Redesigning a minibinder for a DUF4054 protein

The target is the DUF4054 domain-containing protein from Acinetobacter qingfengensis.

Target sequence: MSVNFTNKPNYFFFAQALINFLQGKIQSGVITDSRHSFALATIYETFGQDLAASTANLDGILNIADNYYAGDDPQQKLIEQYRINAESNQIEFIFNEATVNAIKYGAELHAPDPTLYE

Starting binder sequence: SKRAEALAEYQFAEFVYKLFDNLVKTVKPKYYYVLASMAARQAAELEENKELNEILKKMKKAKSDEEAKKLAEEFKKALKKRVEEMKEEAEALQ

Backbone model:
Amino acid sequence: MSVNFTNKPNYFFFAQALINFLQGKIQSGVITDSRHSFALATIYETFGQDLAASTANLDGILNIADNYYAGDDPQQKLIEQYRINAESNQIEFIFNEATVNAIKYGAELHAPDPTLYE
Amino acid sequence: SKRAEALAEYQFAEFVYKLFDNLVKTVKPKYYYVLASMAARQAAELEENKELNEILKKMKKAKSDEEAKKLAEEFKKALKKRVEEMKEEAEALQ
């Protein structure tokens, strides 16, 4: 078990904020394929106020966000892989193409079981 | 300044409200209590709110999906109401 950061409600809510951002970029056509990179600053802007961002652990947030899935299949995840490059201040996402396409056509994303993160 | 701090607290509570609204659309009704409890714990102003706490007590005891959905809507409305009160309080400072 990780250092119990999954018991912090903030990380679950921040994961939802990140997913909202990615869904918006898919639906607006910015994300068009299975790979896309963002500046880390852009990602941190999705977490709201400075206080919330200062308490966020990006790895903890991503550990939750990478379990979001489309439709009724928990295996049809949005994020297949991610890589943070601290030196370039970038994050690269590798997405499931079927899930990206499903979101473009209105599929709903589902959060993982929140009781796993109490 | 007190005004700036109050505005920041309002803005974070509004962020929490918007995320709660999104999360109840993505999870099953049996999880609504844990989500509402998580939302209330995000800020002191929400955690101490009597109306939210009364709804949380009912949500913990909900016996059906239909009751959970009704109570989550009540919680969402009360949360929005508190957030708007926080905005007004912050704007009234100085």
């Amino acid at each position: 078990m990780s250092v119990n950061f999954t018991n912090k409600p903030n990380y679950f809510f921040f994961a939802q904020a990140l997913i909202n951002f990615l869904q918006g970029k898919i639906q607006s056509g910015v994300i068009t394929d299975s790979r896309h990179s963002f500046a880390l600053a852009t990602i941190y802007e999705t977490f709201g106020q400075d206080l919330a961002a200062s308490t966020a652990n990006l790895d903890g947030i991503l550990n939750i966000a990478d379990n979001y899935y489309a439709g009724d299949d928990p295996q049809q995840k949005l994020i297949e892989q991610y890589r943070i490059n601290a030196e370039s201040n970038q994050i690269e996402f590798i997405f499931n193409e079927a899930t990206v396409n499903a979101i473009k056509y209105g599929a709903e994303l589902h959060a993982p079981d929140p009781t796993l993160y109490e | 300044s007190k005004r700036a701090e109050a505005l920041a607290e309002y803005q974070f509570a509004e962020f929490v409200y918007k995320l709660f609204d999104n999360l109840v659309k993505t999870v099953k009704p049996k999880y609504y209590y844990v989500l509402a409890s998580m939302a209330a714990r995000q800020a002191a102003e929400l955690e101490e709110n009597k109306e939210l706490n009364e709804i949380l007590k009912k949500m913990k005891k909900a016996k059906s999906d239909e009751e959970a959905k009704k109570l989550a809507e009540e919680f969402k409305k009360a949360l929005k109401k508190r957030v708007e009160e926080m905005k007004e309080e912050a704007e009234a400072l100085q």

Every structure and every effect on binding described here came from computation, and none was measured in an experiment.

1. The first mutant carried Q42M, in the binder's second helix, where glutamine only grazed target N10. For this binder, Q42M was predicted to help binding greatly, and the mutant became the incumbent, the best design so far. Methionine settled against target N10 and F13 and made a backbone hydrogen bond with target K8. Its flexible, nonpolar side chain probably suited the aromatic ring better than a polar amide had.

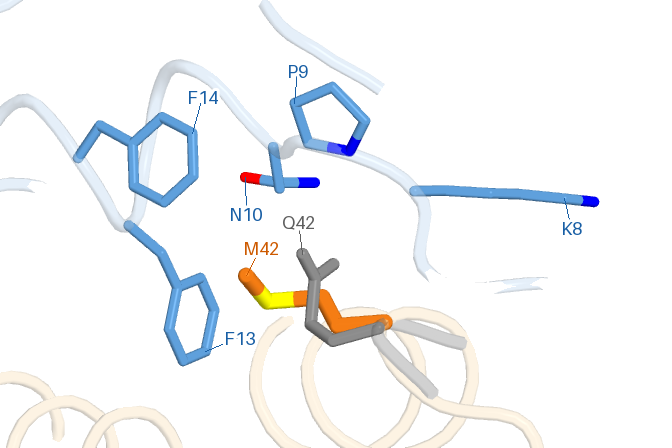
Q42M beside target K8, N10 and F13, with the old side chain gray, the new one orange and target residues blue. The close-ups each come from a single predicted structure, whose polar contacts are dashed; a bond that most other predictions lack is treated as absent in the text.

2. F12R replaced a first-helix phenylalanine that lay against target N7 and D50. Owing to F12R, the modelled complex weakened. Arginine reached target F5 and formed a salt bridge with D50, while binder F15 lost touch with target G48. The charge pair apparently could not make up for the ring.

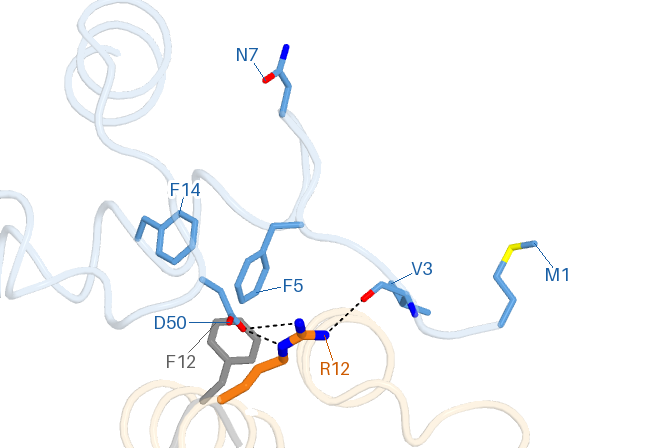
Binder F12R near target F5, N7 and D50.

3. In T26I+A39S+M42L, the old threonine skimmed target Q16 and L109 through A111, while alanine and methionine both met target F13. Predicted binding went down sharply. Serine and leucine still touched that ring, but the backbone bond to target K8 disappeared. A polar serine or a branched leucine may have fitted this patch poorly, though their effects could not be separated.

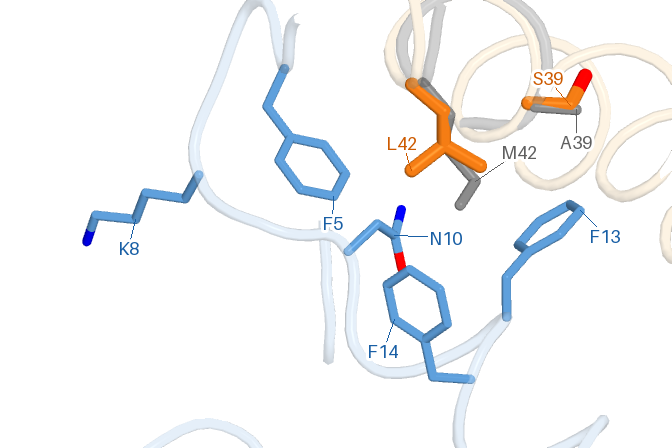
M42L and A39S near target K8, N10 and F13.

4. E5K+F12K+L23F altered the first helix, where E5 had no lasting partner, F12 met target N7 and D50, and L23 met target F12, F13 and Q16. With these substitutions, the target was expected to be held far more weakly. Binder F23 kept the leucine's partners, but neither lysine engaged the target. Losing the binder's F12 ring was a plausible cause, as with F12R.

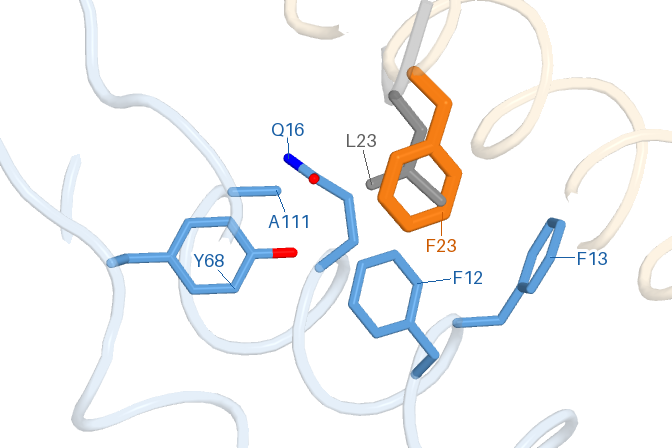
L23F beside target F12, F13 and Q16.

5. Next came E5L+V27F+M42Y. Binder E5 was free of the target, loop residue V27 brushed target A111, and M42 rested on target N10 and F13. Relative to the incumbent, this was a much poorer binder in the prediction. Yet F27 reached target F12, A111 and P114, and Y42 hydrogen-bonded to the backbone of target N10 and F13. The bulky rings may have disturbed the surrounding fit, since binder M38 traded target E118 for Y117.

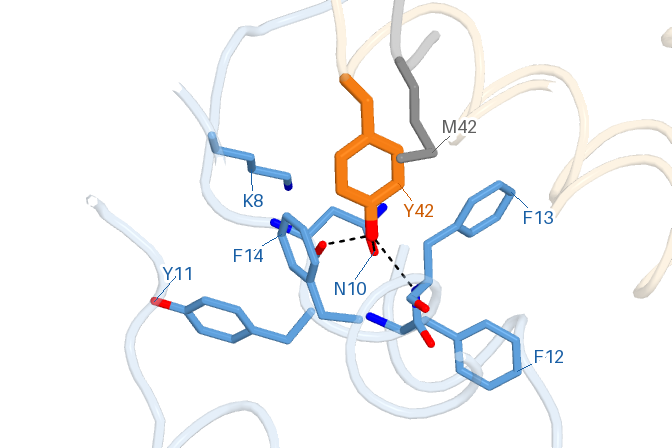
M42Y among target N10, F13 and F14.

6. E47N changed a third-helix glutamate that had no persistent contact with the target. Predicted affinity afterward was greatly reduced. Asparagine found no partner either, while binder F12 left target N7 and binder M42 lost its backbone bond to target K8. These indirect changes did not readily explain so large a drop.

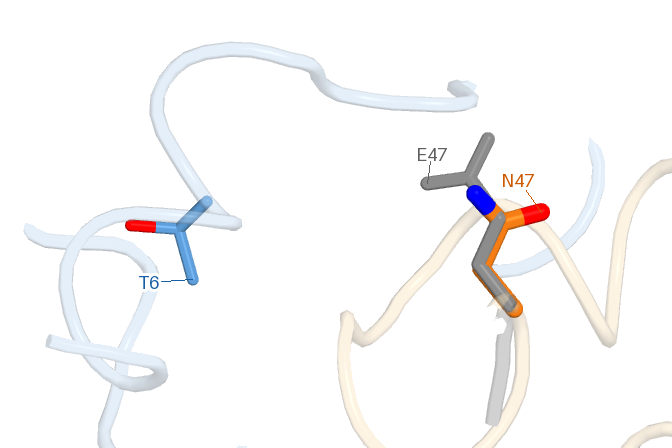
E47N with target T6.

7. A43G+A44E+E47I covered the third helix and the loop before it. The alanines lightly touched the target around N4, T6 and N7, and E47 had no regular partner. The combination was computed to hinder binding severely. Of the new residues, only E44 brushed the target, at M1, and binder M38 exchanged target N10 for P9. Glycine may have loosened the turn, but replacing E47 had already proved costly alone.

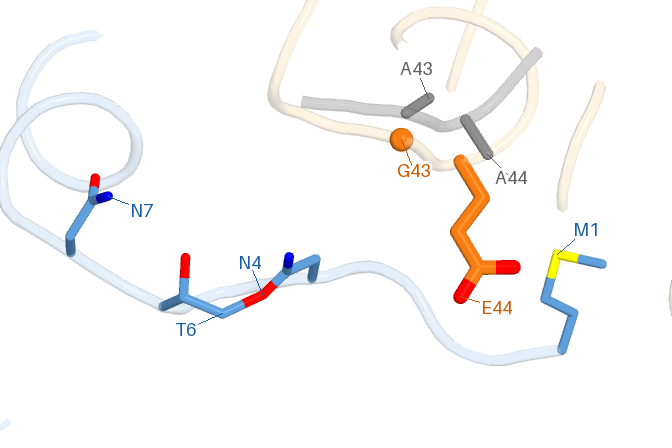
A44E and A43G near target M1, N4, T6 and N7.

8. In A8I+L19H+N22Q, all on the first helix, A8 had been unengaged, L19 had nestled against target F13, Q16 and A17, and N22 had grazed target Q16 and N20. Owing to these substitutions, the predicted complex weakened. Isoleucine reached target M1 and V3, glutamine hydrogen-bonded to target N20, and histidine kept the leucine's neighbors. Placing polar histidine in a largely nonpolar site perhaps outweighed the additions.

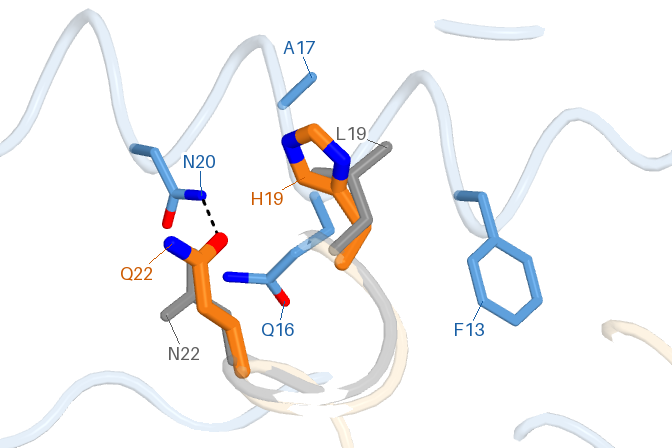
L19H and N22Q facing target F13, Q16, A17 and N20.

9. F12E+V16A+N22Q replaced the ring beside target N7 and D50, a valine just reaching target F13, and the asparagine near target Q16 and N20. Computed binding went down. Glutamine again bonded to target N20 and alanine remained marginal, but glutamate made no lasting contact. Removing the ring, and putting a negative charge near target D50, were likely liabilities.

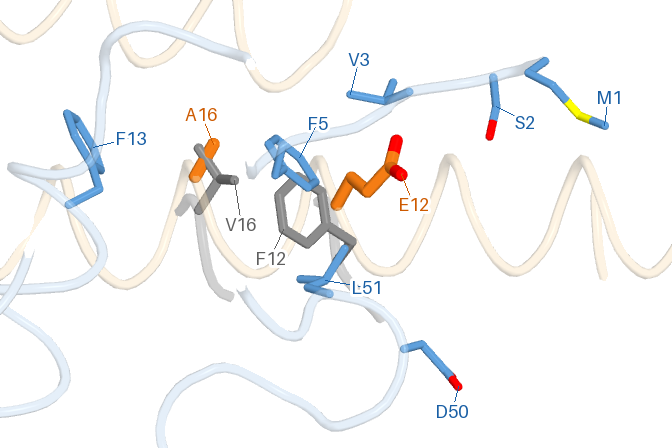
Binder F12E and V16A near target F5, F13 and D50.

10. Before E9L+Y31F+A39I, binder E9 skimmed target F5, A39 met target F13, and Y31 lay along target D113, P114 and T115, hydrogen-bonding to the aspartate. This mutant was predicted to hold the target much more weakly. Leucine found target V3, and the other new residues kept their neighbors, but phenylalanine lacked the hydroxyl for the hydrogen bond. That loss, or crowding by isoleucine, could have been responsible.

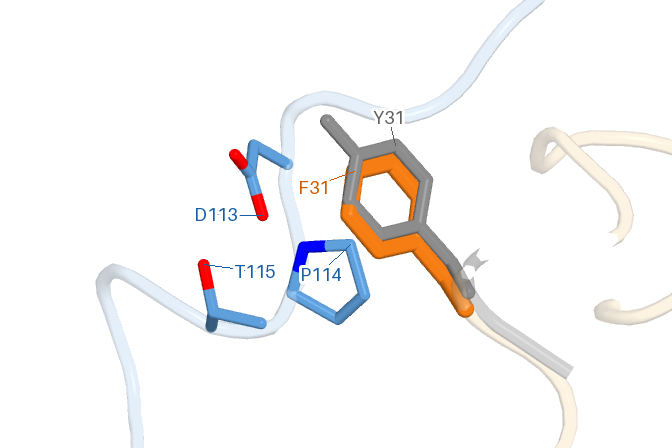
Y31F against target D113, P114 and T115.

11. F12Y+L35T+M38S changed the ring near target N7 and D50 along with two second-helix residues: L35 touched target F12 and P114, and M38 spanned target N10, F13, P114 and E118. Compared with the incumbent, the mutant was a far poorer predicted binder. It could not be placed reliably on the target, so its contacts were unknown. Small polar residues at 35 and 38 probably stripped away central hydrophobic packing.

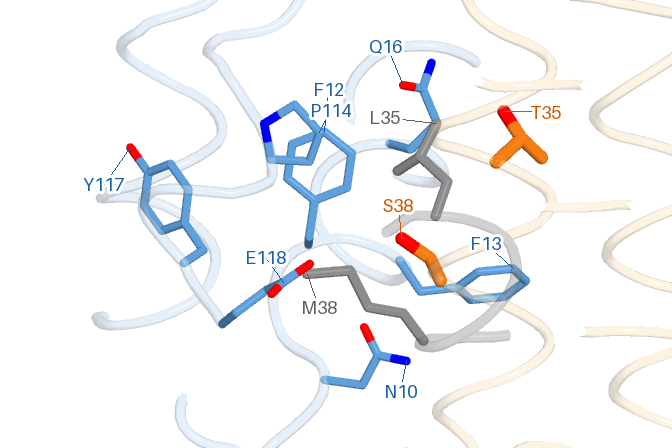
M38S and L35T with target F12, F13, P114 and E118.

12. N22Q+L23F+V24L changed consecutive first-helix residues. Binder N22 grazed target Q16 and N20, L23 sat against target F12, F13 and Q16, and V24 had no stable partner. Predicted affinity improved, and this mutant became the incumbent. Glutamine leaned on target Q16 and hydrogen-bonded to N20, phenylalanine kept the leucine's partners, and L24 stayed unengaged. Longer reach at 22 and aromatic packing at 23 may have helped, with any benefit masked in earlier combinations, but neither was tested alone. The backbone bond to target K8 vanished here too, suggesting it was dispensable.

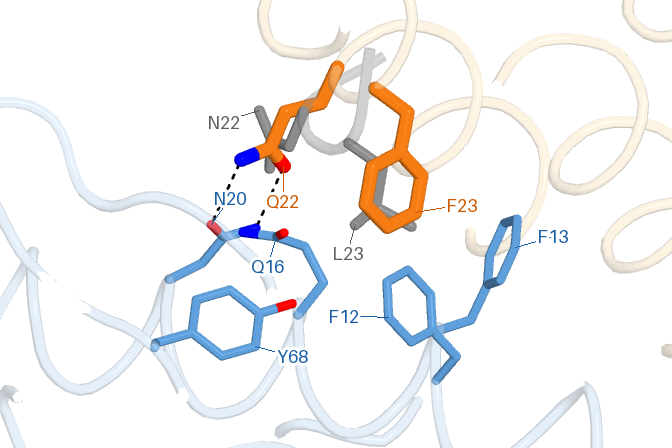
L23F and N22Q beside target F12, F13, Q16 and N20.

13. In F15P+L19R+F23L, the old F15 covered target F14, A17, F47 and G48, while L19 and F23 shared target F13 and Q16. These substitutions were predicted to hinder binding badly. Proline made no sustained contact, arginine reached across to hydrogen-bond with the backbone of target T46 and F47, and the binder shifted position. Leucine 23 kept the same partners. Proline probably both removed an anchor and distorted the first helix.

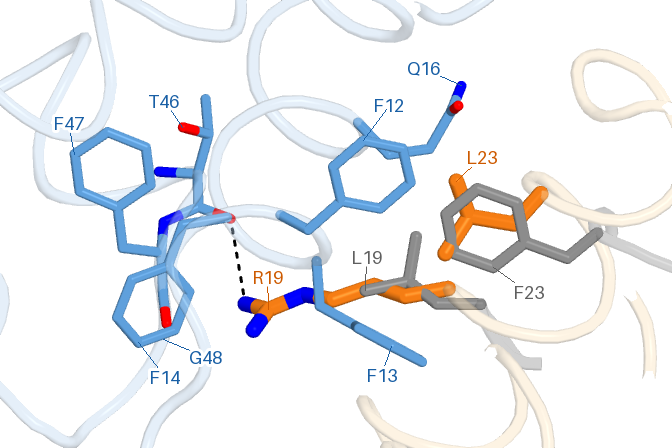
L19R and F23L near target F12, F13, T46 and F47.

14. Q11N+Y33R+E88K changed residues in the first, second and fifth helices, none in regular contact with the target. With these substitutions, the modelled complex strengthened, making this the new incumbent. Arginine formed a salt bridge with target E118, whereas N11 and K88 remained unengaged. The charge pair was the most visible explanation, although no mutant isolated it.

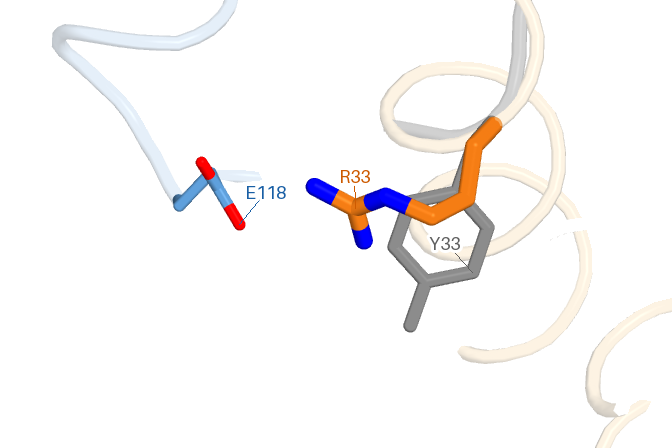
Y33R with target E118.

15. Y31S replaced the second-helix tyrosine that hydrogen-bonded to target D113 and lay against P114 and T115. Predicted binding fell steeply, and no dependable bound arrangement emerged. Serine retained a hydroxyl but was presumably too short to reach the aspartate or cover the proline.

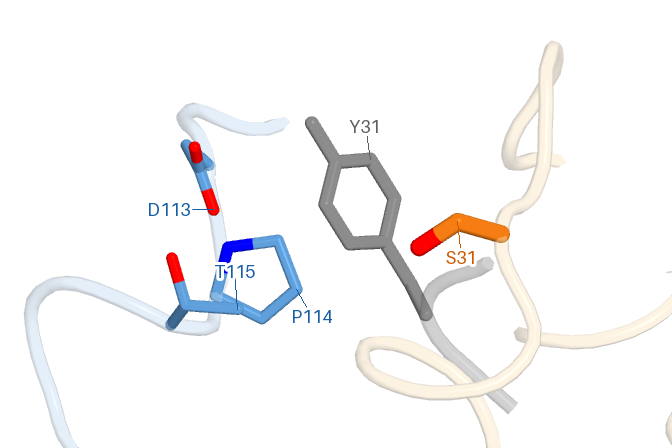
Y31S, laid onto the earlier design's pose, beside target D113, P114 and T115.

16. E45K reversed the charge of a third-helix residue touching target M1. With E45K, the target was expected to be held about equally tightly, so the incumbent stayed. Lysine made no lasting contact, and binder F12 let go of target V3. These contacts with the start of the target chain apparently mattered little.

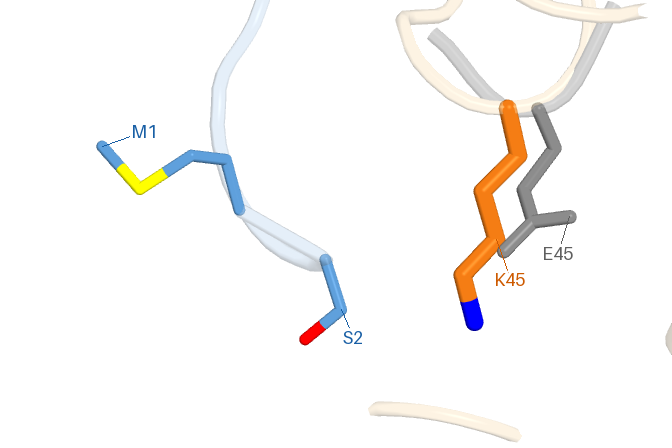
E45K near target M1 and S2.

17. Before F20Y+L35F+E45D, binder F20 brushed target F13, L35 fitted against target F12 and P114, and E45 touched target M1. Relative to the incumbent, the result was predicted to be a much poorer binder. Tyrosine stayed marginal, phenylalanine kept the leucine's partners, aspartate lost target M1, and binder F12 lost target Q49. Since position 45 had tolerated lysine, extra bulk at 35 or the hydroxyl at 20 seemed likelier causes, though the contacts did not settle it.

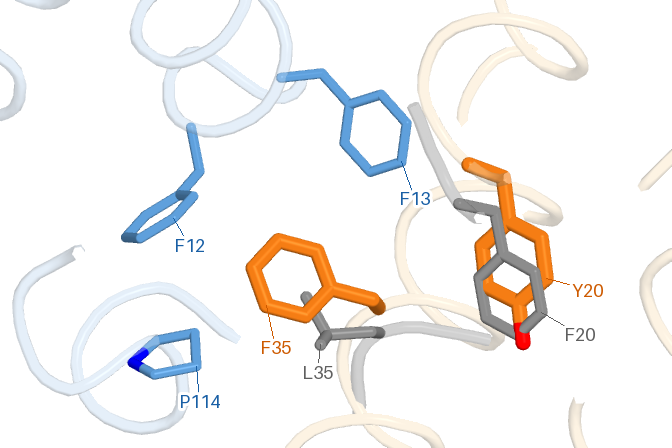
L35F and F20Y near target F12, F13 and P114.

The best design overall was mutant 14, which carried Q11N+N22Q+L23F+V24L+Y33R+Q42M+E88K and was predicted to bind far better than the starting binder.

Final binder sequence: SKRAEALAEYNFAEFVYKLFDQFLKTVKPKYYRVLASMAARMAAELEENKELNEILKKMKKAKSDEEAKKLAEEFKKALKKRVEEMKKEAEALQ

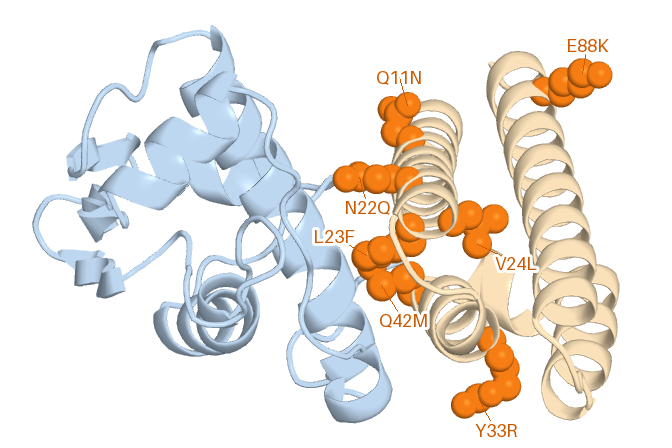
The final complex, with the target pale blue, the binder pale orange and side chains that differ from the start as orange spheres.

For this target, the predictions favor two binder helices that cover target F12, F13, F14 and P114 with nonpolar side chains. On the first helix, that means phenylalanine at 12 and 15, leucine at 19, and phenylalanine or leucine at 23. On the second, it means leucine at 35, methionine at 38, a small alanine at 39 and methionine at 42, the only gain traced to a single substitution. Around this core, the favored design pairs binder Y31 with target D113, binder Q22 with target N20, and binder R33 with target E118.

The predictions argue against a charge at binder position 12, shortening Y31, or replacing E47 merely because it seems to sit outside the interface. Less certainly, because the substitutions came in groups, they disfavor proline at 15, polar residues in the core, losing the hydroxyl at 31, and aromatic rings at 35 or 42. They favor keeping the nonpolar fit intact and adding hydrogen bonds and salt bridges at its edges.